# Minibinder substitutions against glycerol dehydrogenase

The target is glycerol dehydrogenase.

Target sequence: MNPLDPRRDYPLASQRPELLRTPTGKRLDEITMEAVLAGEVTADDLRITAETLRLQAQIAESAGRPQLGQNFRRAAEMTGLPDEKVLSIYNALRPRASTRRQLLDIADELERDHSATLCARLVREAAEVYERRGVLAP

Starting binder sequence: MEDFFDDFDFSEEDFEIFLRLFEEAGDSPEAAPLFKVFAVRMFKYVLEYVDDEELRKYKLERLIKFVKNGYGFVE

A model of the two together, with the target as the first chain:
């Protein structure tokens, strides 16, 4: 009972394409220039799903790479965030862009409002590292 | 329907930078959610504002490649 095996199933797109769907349910081979020009593929089809990222996390964990697996699971949490929140977080994490308080407020919001506990932990760790290295905003 | 594009002021140079970022970071798991936001915006921008057919096709082909790479399946 091993649905995903890194030796057999990776890369997912070539080895197990039937497991991958856009948010609208399309297969990857349906994302073509013809479908785009015909209006059959829309902007929603460009989004990666949390399920795809969790499949990649499973493969990474099965390959003995637990940190990579955590990175995929953190990315899966981010798919549930509004687009403007994703962009604001990346901008806030630039060196000298945020104070320690601003970063901690972002982490609290991620955890409280989005159940994004892995992302919140990362932001709190960044605040600590940035303070130690002197790259927080004045 | 371009509220967020207005916030980012996509010049031709900015669009090329975003496409390069998409191609270089597509294997990173943390990049996938960020690039979904940019891909959606650039897709709408290219379809609505890029009038030159060859340039539009080129940019759309790169965006399609990026979508597939963002699923972690482009080698």
């Amino acid at each position: 009972m091993n649905p995903l095996d890194p030796r057999r199933d990776y890369p997912l797109a070539s080895q197990r394409p039937e497991l991958l769907r856009t948010p609208t349910g399309k297969r990857l081979d349906e994302i073509t220039m013809e479908a785009v020009l015909a209006g059959e593929v829309t902007a929603d089809d460009l989004r990666i799903t949390a399920e795809t990222l969790r499949l990649q996390a499973q493969i990474a964990e099965s390959a003995g790479r637990p940190q990579l697996g955590q990175n995929f699971r953190r990315a899966a949490e981010m798919t549930g965030l509004p687009d403007e929140k994703v962009l604001s977080i990346y901008n806030a994490l630039r060196p000298r862009a945020s104070t320690r308080r601003q970063l901690l407020d972002i982490a609290d919001e991620l955890e409280r409002d989005h159940s994004a506990t892995l992302c919140a932990r990362l932001v709190r760790e960044a605040a600590e590292v940035y303070e130690r290295r002197g790259v927080l905003a004045p | 329907m371009e509220d967020f594009f207005d916030d980012f002021d996509f010049s031709e140079e900015d669009f090329e930078i975003f496409l390069r970022l998409f191609e270089e970071a597509g294997d990173s798991p943390e990049a996938a959610p960020l690039f979904k936001v940019f891909a959606v915006r650039m897709f709408k921008y290219v379809l609505e504002y890029v009038d030159d057919e060859e340039l539009r096709k080129y940019k759309l082909e790169r965006l399609i490649k990026f979508v597939k790479n963002g699923y972690g399946f482009v080698e």

All structures and outcomes below are computational predictions from a structural model, plausible but not measured by experiment.

## The binder's third and fourth helices and tail

The first round applies Leu60Lys/Ile64Val/Gly70Ala to the binder. Leu60 and Ile64, in helix 4, rest against target Met33 and Val36, while Gly70 has no steady partner. The variant ranks worse than the starting design. It cannot be placed reliably on the target, perhaps because a new charge and a shorter side chain weaken this hydrophobic patch.

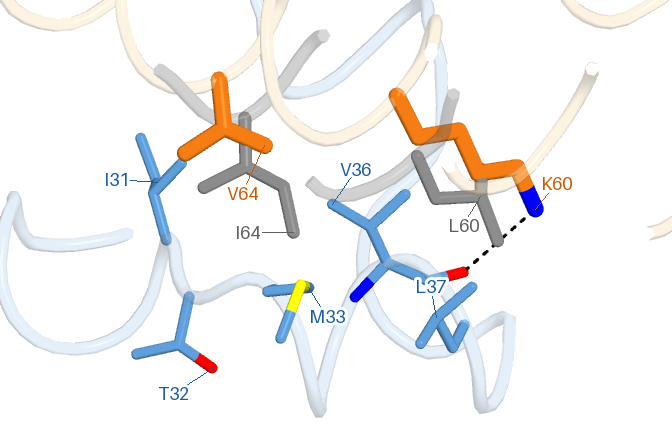
Ile64Val and Leu60Lys near target Met33 and Val36, with old side chains gray, new ones orange and target residues blue. These views use one predicted model apiece and draw its polar contacts as dashes; the text goes by what most predictions agree on, which may be fewer bonds.

Lys36Met replaces a helix 3 lysine lying against the similarly charged target Arg47. The result is a better predicted binder and becomes the best design so far. Met36 packs against target Arg47 and Ile48, probably relieving repulsion while adding nonpolar contact.

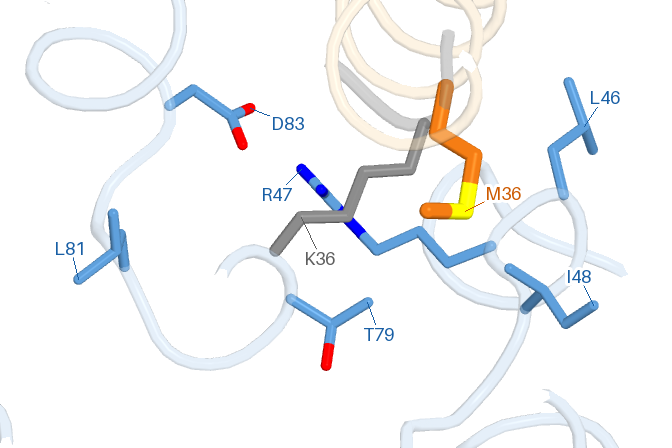
Lys36Met beside target Arg47 and Ile48.

Next comes Phe5Asp/Glu61Tyr/Val74Ser. Binder Phe5 touches target Leu87, Glu61 touches target Met33, and Val74 grazes target Pro11 and Gln56. This design is expected to be a much weaker binder. No dependable pose emerges. Putting a carboxylate beside a leucine may be costly, but the substitutions cannot be separated.

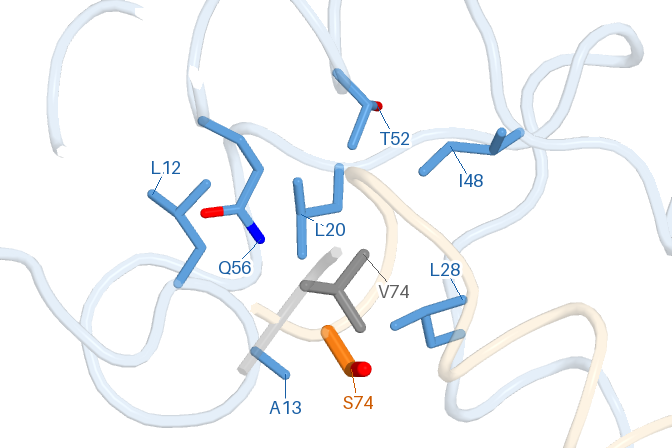
Val74Ser overlaid on the earlier pose, near target Ala13, Thr52 and Gln56.

Glu30Asn/Met36Trp/Lys57Trp alters binder residues that respectively hydrogen-bond to target Asn71 and Tyr90, cover Arg47 and Ile48, and brush Met33 and Leu37. The ranking is essentially unchanged, and the variant is set aside. Trp36 keeps methionine's partners and Trp57 settles on target Met33, but Asn30 disengages, so gains and losses may cancel.

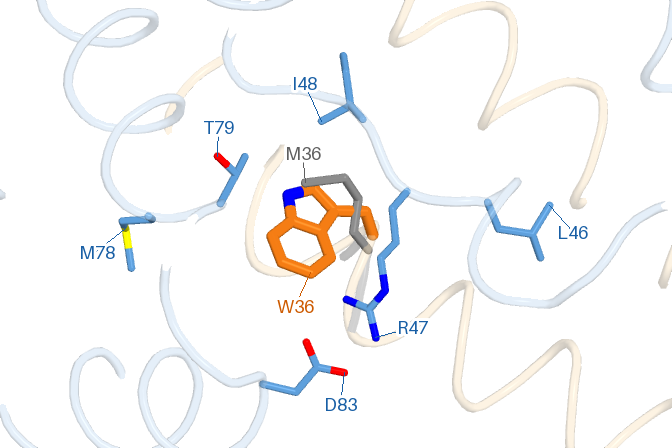
Met36Trp beside target Arg47 and Ile48.

In Lys57Ile/Phe73Gly/Val74Trp, binder Lys57 and Val74 start with only glancing contacts, whereas Phe73 lies against target Ile48, Leu53 and Phe72. The combination underperforms in silico. Trp74 reaches target Phe72, but the pose shifts and binder Pro29 leaves target Leu68, Asn71 and Phe72, which may outweigh that gain.

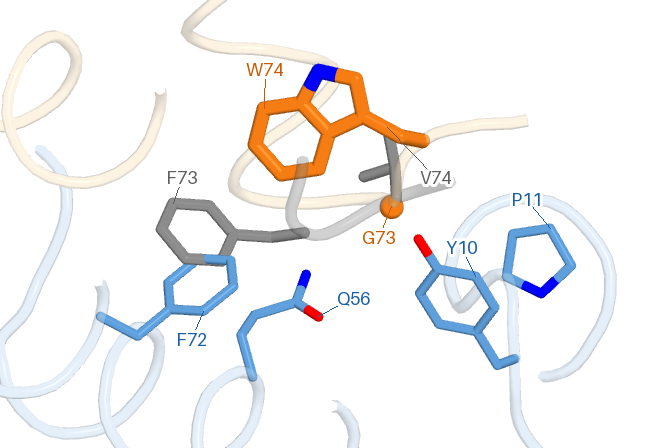
Val74Trp and Phe73Gly near target Tyr10 and Phe72, with the old binder overlaid on the new pose.

Met36Ser/Gly72Ser changes the methionine facing target Arg47 and Ile48 and a tail glycine grazing target Gln56. The pair ranks better and is carried forward. Ser36 still touches Arg47 and now hydrogen-bonds to the Ile48 backbone, while Ser72 makes only light contact. A small hydroxyl plausibly suits this target loop, although neither substitution is tested alone.

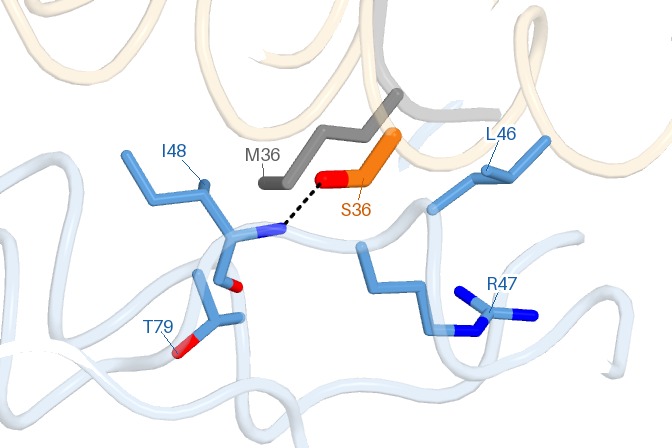
Met36Ser beside target Arg47 and Ile48.

## The hydrophobic core

Pro33Val/Arg41Lys/Glu61Asp involves a binder proline against target Ala75 and Met78, an arginine salt-bridged to target Glu84, and the glutamate on target Met33. Predicted binding stays about level, and the substitutions are not kept. Val33 adds target Thr79, perhaps offsetting the loss of the salt bridge and of Ser36's hydrogen bond.

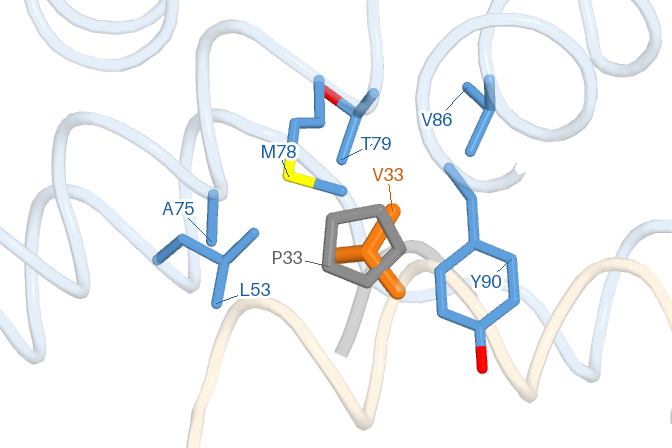
Pro33Val near target Ala75, Met78 and Thr79.

The following round is Leu34Ile/Val37Ile/Ile64Leu. Binder Leu34 contacts target Tyr90, Val37 contacts target Asp83, Val86 and Leu87, and Ile64 contacts target Met33 and Val36. The variant outperforms the best design so far in silico and replaces it. Ile34 additionally reaches target Met78 and Val86, Ile37 keeps the same partners, and Leu64 adds target Thr32. Together they probably fit these largely nonpolar surfaces more closely.

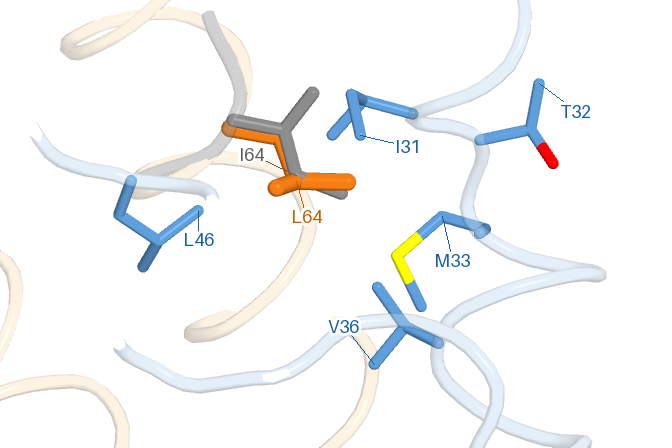
Ile64Leu near target Thr32, Met33 and Val36.

## The interface rim

Ser28Gln changes a binder loop residue with no steady target contact. It ranks about the same and is left out. Gln28 finds no partner either, consistent with a position outside the interface.

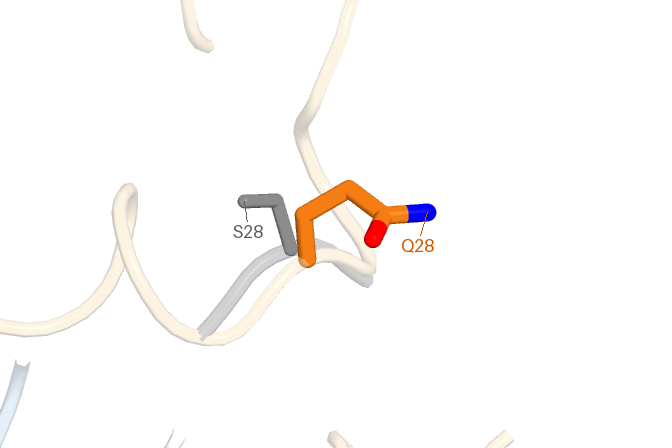
Ser28Gln, with no target residue close enough to draw.

Phe73Gly, applied alone, removes a binder ring now lying against target Tyr10, Leu68 and Phe72. The substitution is expected neither to help nor to hurt, and Phe73 stays. Gly73 retains a backbone hydrogen bond to target Tyr10, and binder Gly70 gains one to target Gln56, possibly compensating for the ring.

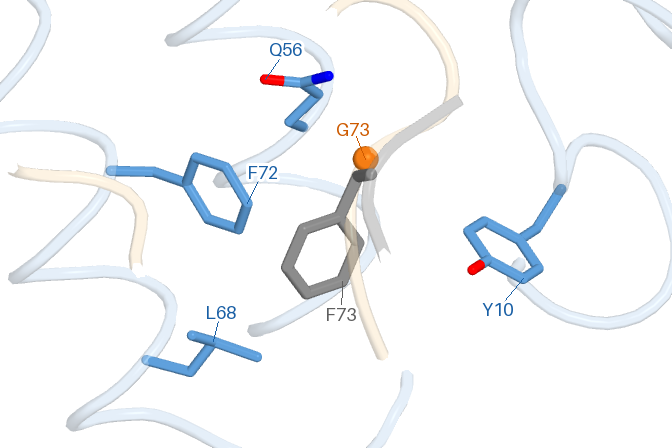
Phe73Gly near target Tyr10, Leu68 and Phe72.

Pro29Arg/Val40Tyr/Tyr71Asn acts on three binder contacts: Pro29 with target Leu68, Asn71 and Phe72, Val40 with target Ala43 and Arg47, and Tyr71 with target Leu28 and Thr52. This is a far poorer predicted binder. Tyr40 and Asn71 both form new hydrogen bonds, but Arg29 gives up proline's packing and approaches target Arg65. That repulsion is one likely cost.

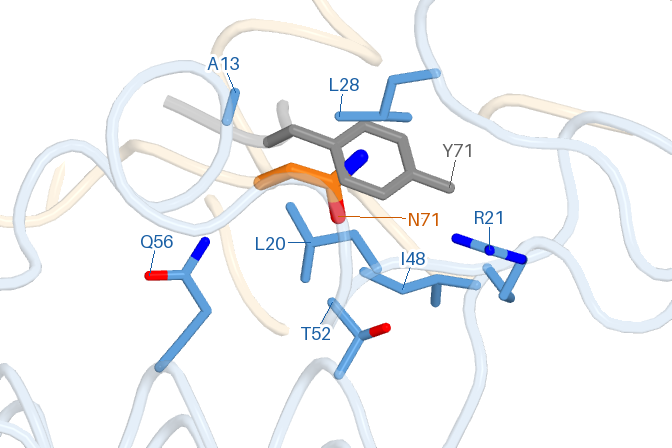
Tyr71Asn near target Leu28, Thr52 and Gln56.

In Asp6Leu/Ser28Gln/Val74Glu, only binder Val74 starts with a steady contact, a backbone hydrogen bond to target Tyr10. The variant is expected to be a stronger binder and becomes the best design so far. None of the new side chains holds the target, so the effect seems indirect. Binder Ala39 now packs against target Leu46, and Tyr71 hydrogen-bonds to that residue's backbone.

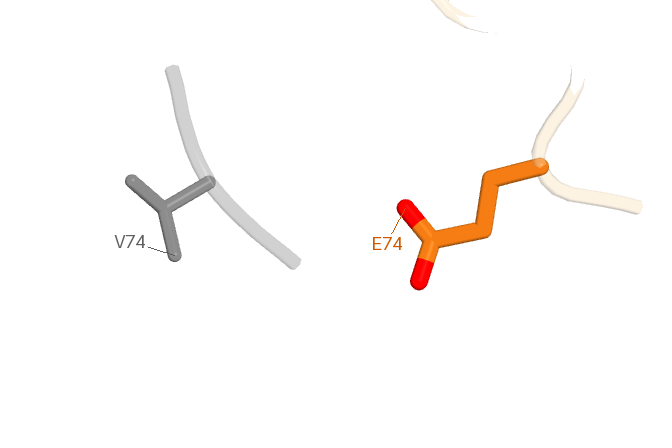
Val74Glu, with the old binder overlaid on the new pose and no target residue close enough to draw.

Phe73Gly returns in this new background, where binder Phe73 has no steady target contact. Here it ranks worse. Gly73 hydrogen-bonds to target Tyr10 through the backbone, while binder Ala39 loses target Leu46 and Ile17 loses target Tyr90. The ring may help position the tail in this design, though the contacts do not establish that.

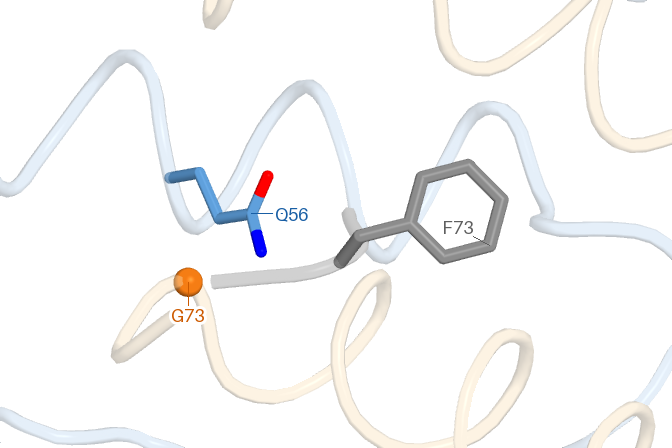
Phe73Gly near target Gln56, with the old binder overlaid on the new pose.

## Helical contacts and the chain ends

Ala39Ile/Lys68Ile replaces the binder alanine on target Leu46 and a lysine that touches target Leu28 and hydrogen-bonds to the Ile31 backbone. The pair is expected to hurt considerably. Ile39 still meets Leu46 and Ile68 touches Ile31, but the hydrogen bond is gone. Its loss and crowding at position 39 may both contribute.

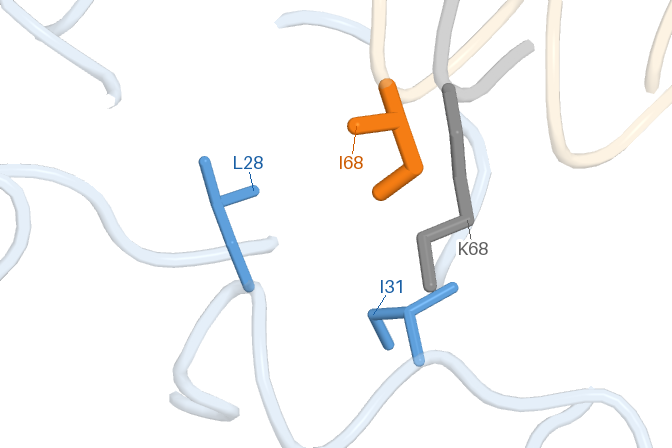
Lys68Ile near target Leu28 and Ile31.

Glu2Ile/Pro33Val/Glu75Asn changes two unengaged binder glutamates and the proline now nestled among target Ile48, Ala75, Met78 and Thr79. The design underperforms in silico. Ile2 reaches target Tyr90 and Arg94 and Asn75 bonds to target Tyr10, but Val33 keeps only Ala75 and Met78. Valine, tolerated in an earlier combination, may fit this pose less well.

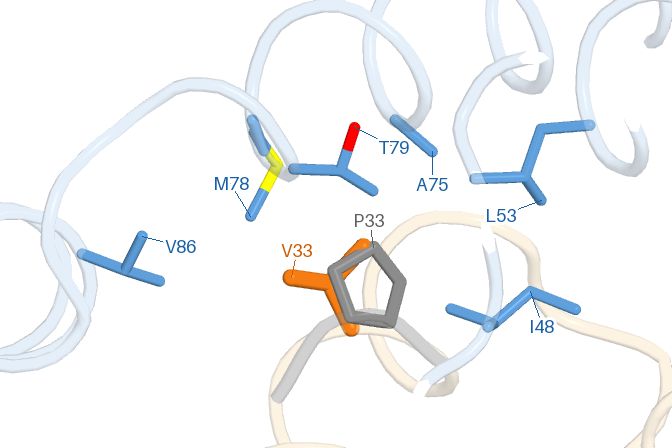
Pro33Val near target Ile48, Ala75, Met78 and Thr79.

Another round combines Glu2Ile/Arg41Lys/Glu61Asp, altering the free binder Glu2, the salt bridge to target Glu84 and the contact with target Met33. A poorer predicted binder results. All three new side chains only skim the target. The shorter Lys41 and Asp61 probably fall short of their partners, this time without compensation.

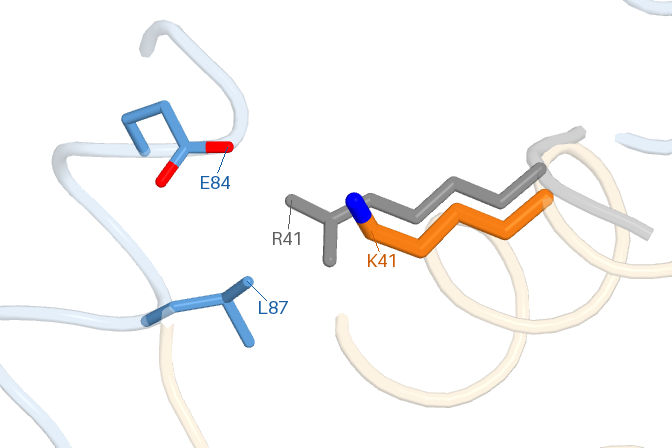
Arg41Lys near target Glu84 and Leu87.

In Glu30Pro/Arg41Lys/Lys68Tyr, the original binder residues form salt bridges with target Arg74 and Glu84 and a hydrogen bond to the target Ile31 backbone. The variant ranks far worse. Pro30 touches target Asn71 and Tyr68 touches target Ala13 and Leu28, but all three polar links disappear, which likely outweighs the new packing.

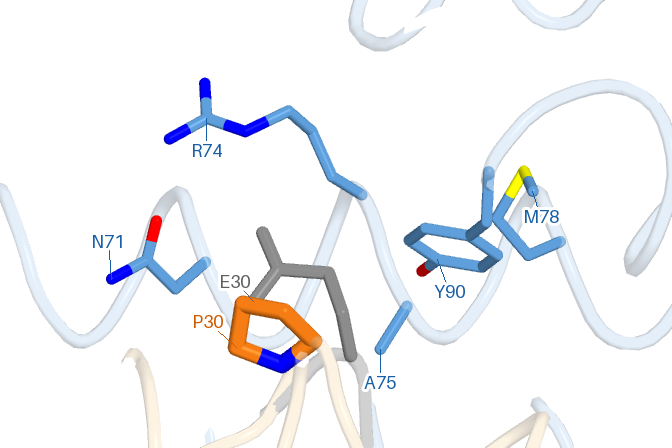
Glu30Pro near target Asn71, Arg74 and Met78.

Glu61Asp/Phe73Gly shortens the binder residue on target Met33 and removes the unengaged tail ring. It is expected to be a weaker binder. Asp61 hardly reaches Met33, and binder Glu30 loses its salt bridge to target Arg74. Since Phe73Gly alone already ranks worse here, Glu61Asp need not be responsible.

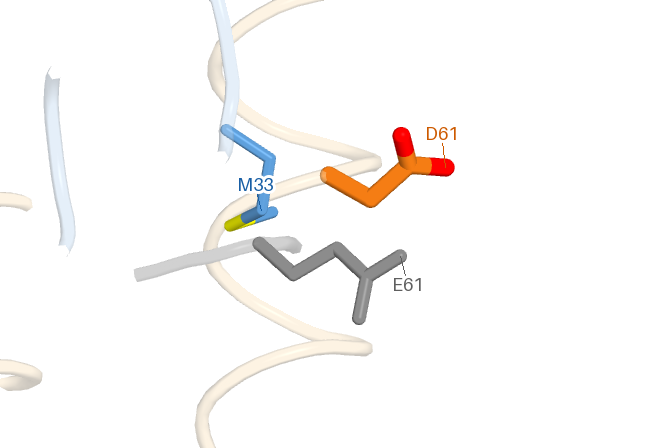
Glu61Asp near target Met33.

Ala39Ile/Glu75Asn changes the binder alanine against target Leu46 and the free terminal glutamate. The pair underperforms in silico. Ile39 keeps Leu46 and Asn75 brushes target Tyr10, but binder Leu63 loses Leu46 and Tyr71 loses its hydrogen bonds to the target Leu46 and Ile48 backbone. The bulkier isoleucine may displace these neighbours.

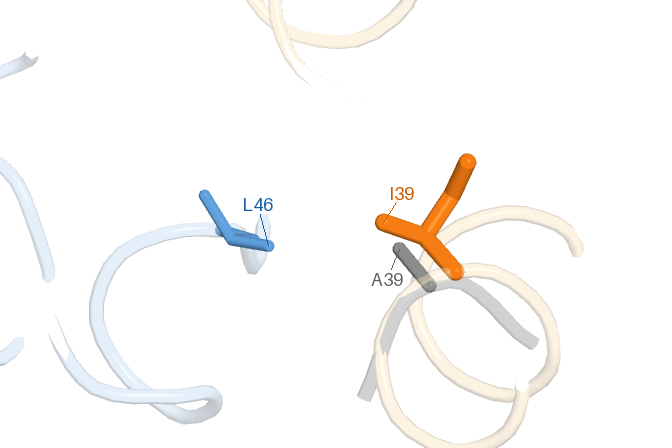
Ala39Ile beside target Leu46.

## What the predictions favor

The best design overall carries Asp6Leu/Ser28Gln/Leu34Ile/Lys36Ser/Val37Ile/Ile64Leu/Gly72Ser/Val74Glu. It ranks far better than the start, with a confidently predicted interface.

Final binder sequence: MEDFFLDFDFSEEDFEIFLRLFEEAGDQPEAAPIFSIFAVRMFKYVLEYVDDEELRKYKLERLLKFVKNGYSFEE

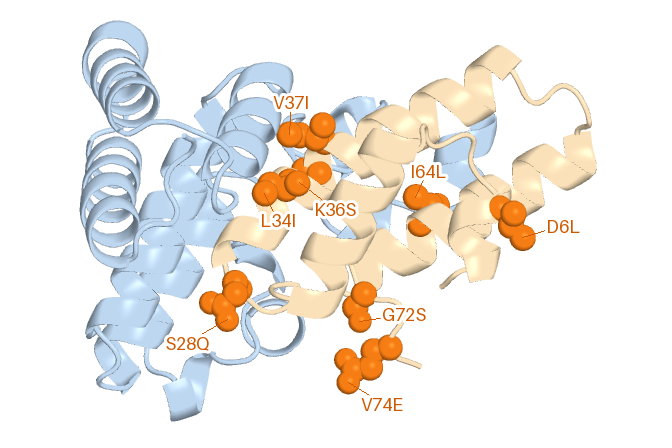
The final complex, with the target pale blue, the binder pale orange and side chains that differ from the start as orange spheres.

The predictions favor a hydrophobic interface carried by binder helices 3 and 4. Binder Pro29 and Pro33 cover the target surface around Phe72, Ala75 and Met78, and isoleucines at 34 and 37 suit target Val86, Leu87 and Tyr90. Leucines at 60 and 64, with Phe43, cover the patch around target Met33 and Val36.

Beside target Arg47, the model prefers an uncharged residue at binder position 36, with serine able to bond to the loop backbone. A small residue at 39 appears to leave room around target Leu46. Binder Glu30, Arg41 and Lys68 supply polar links to target Arg74, Glu84 and the Ile31 backbone, and variants replacing them rank no better.

The predictions argue against positive charges near target Arg47 or Arg65, charges on the hydrophobic patches, extra bulk at binder position 39, and glycine at 73 in the final background. Most of these preferences are inferred from combined substitutions, so individual contributions remain uncertain.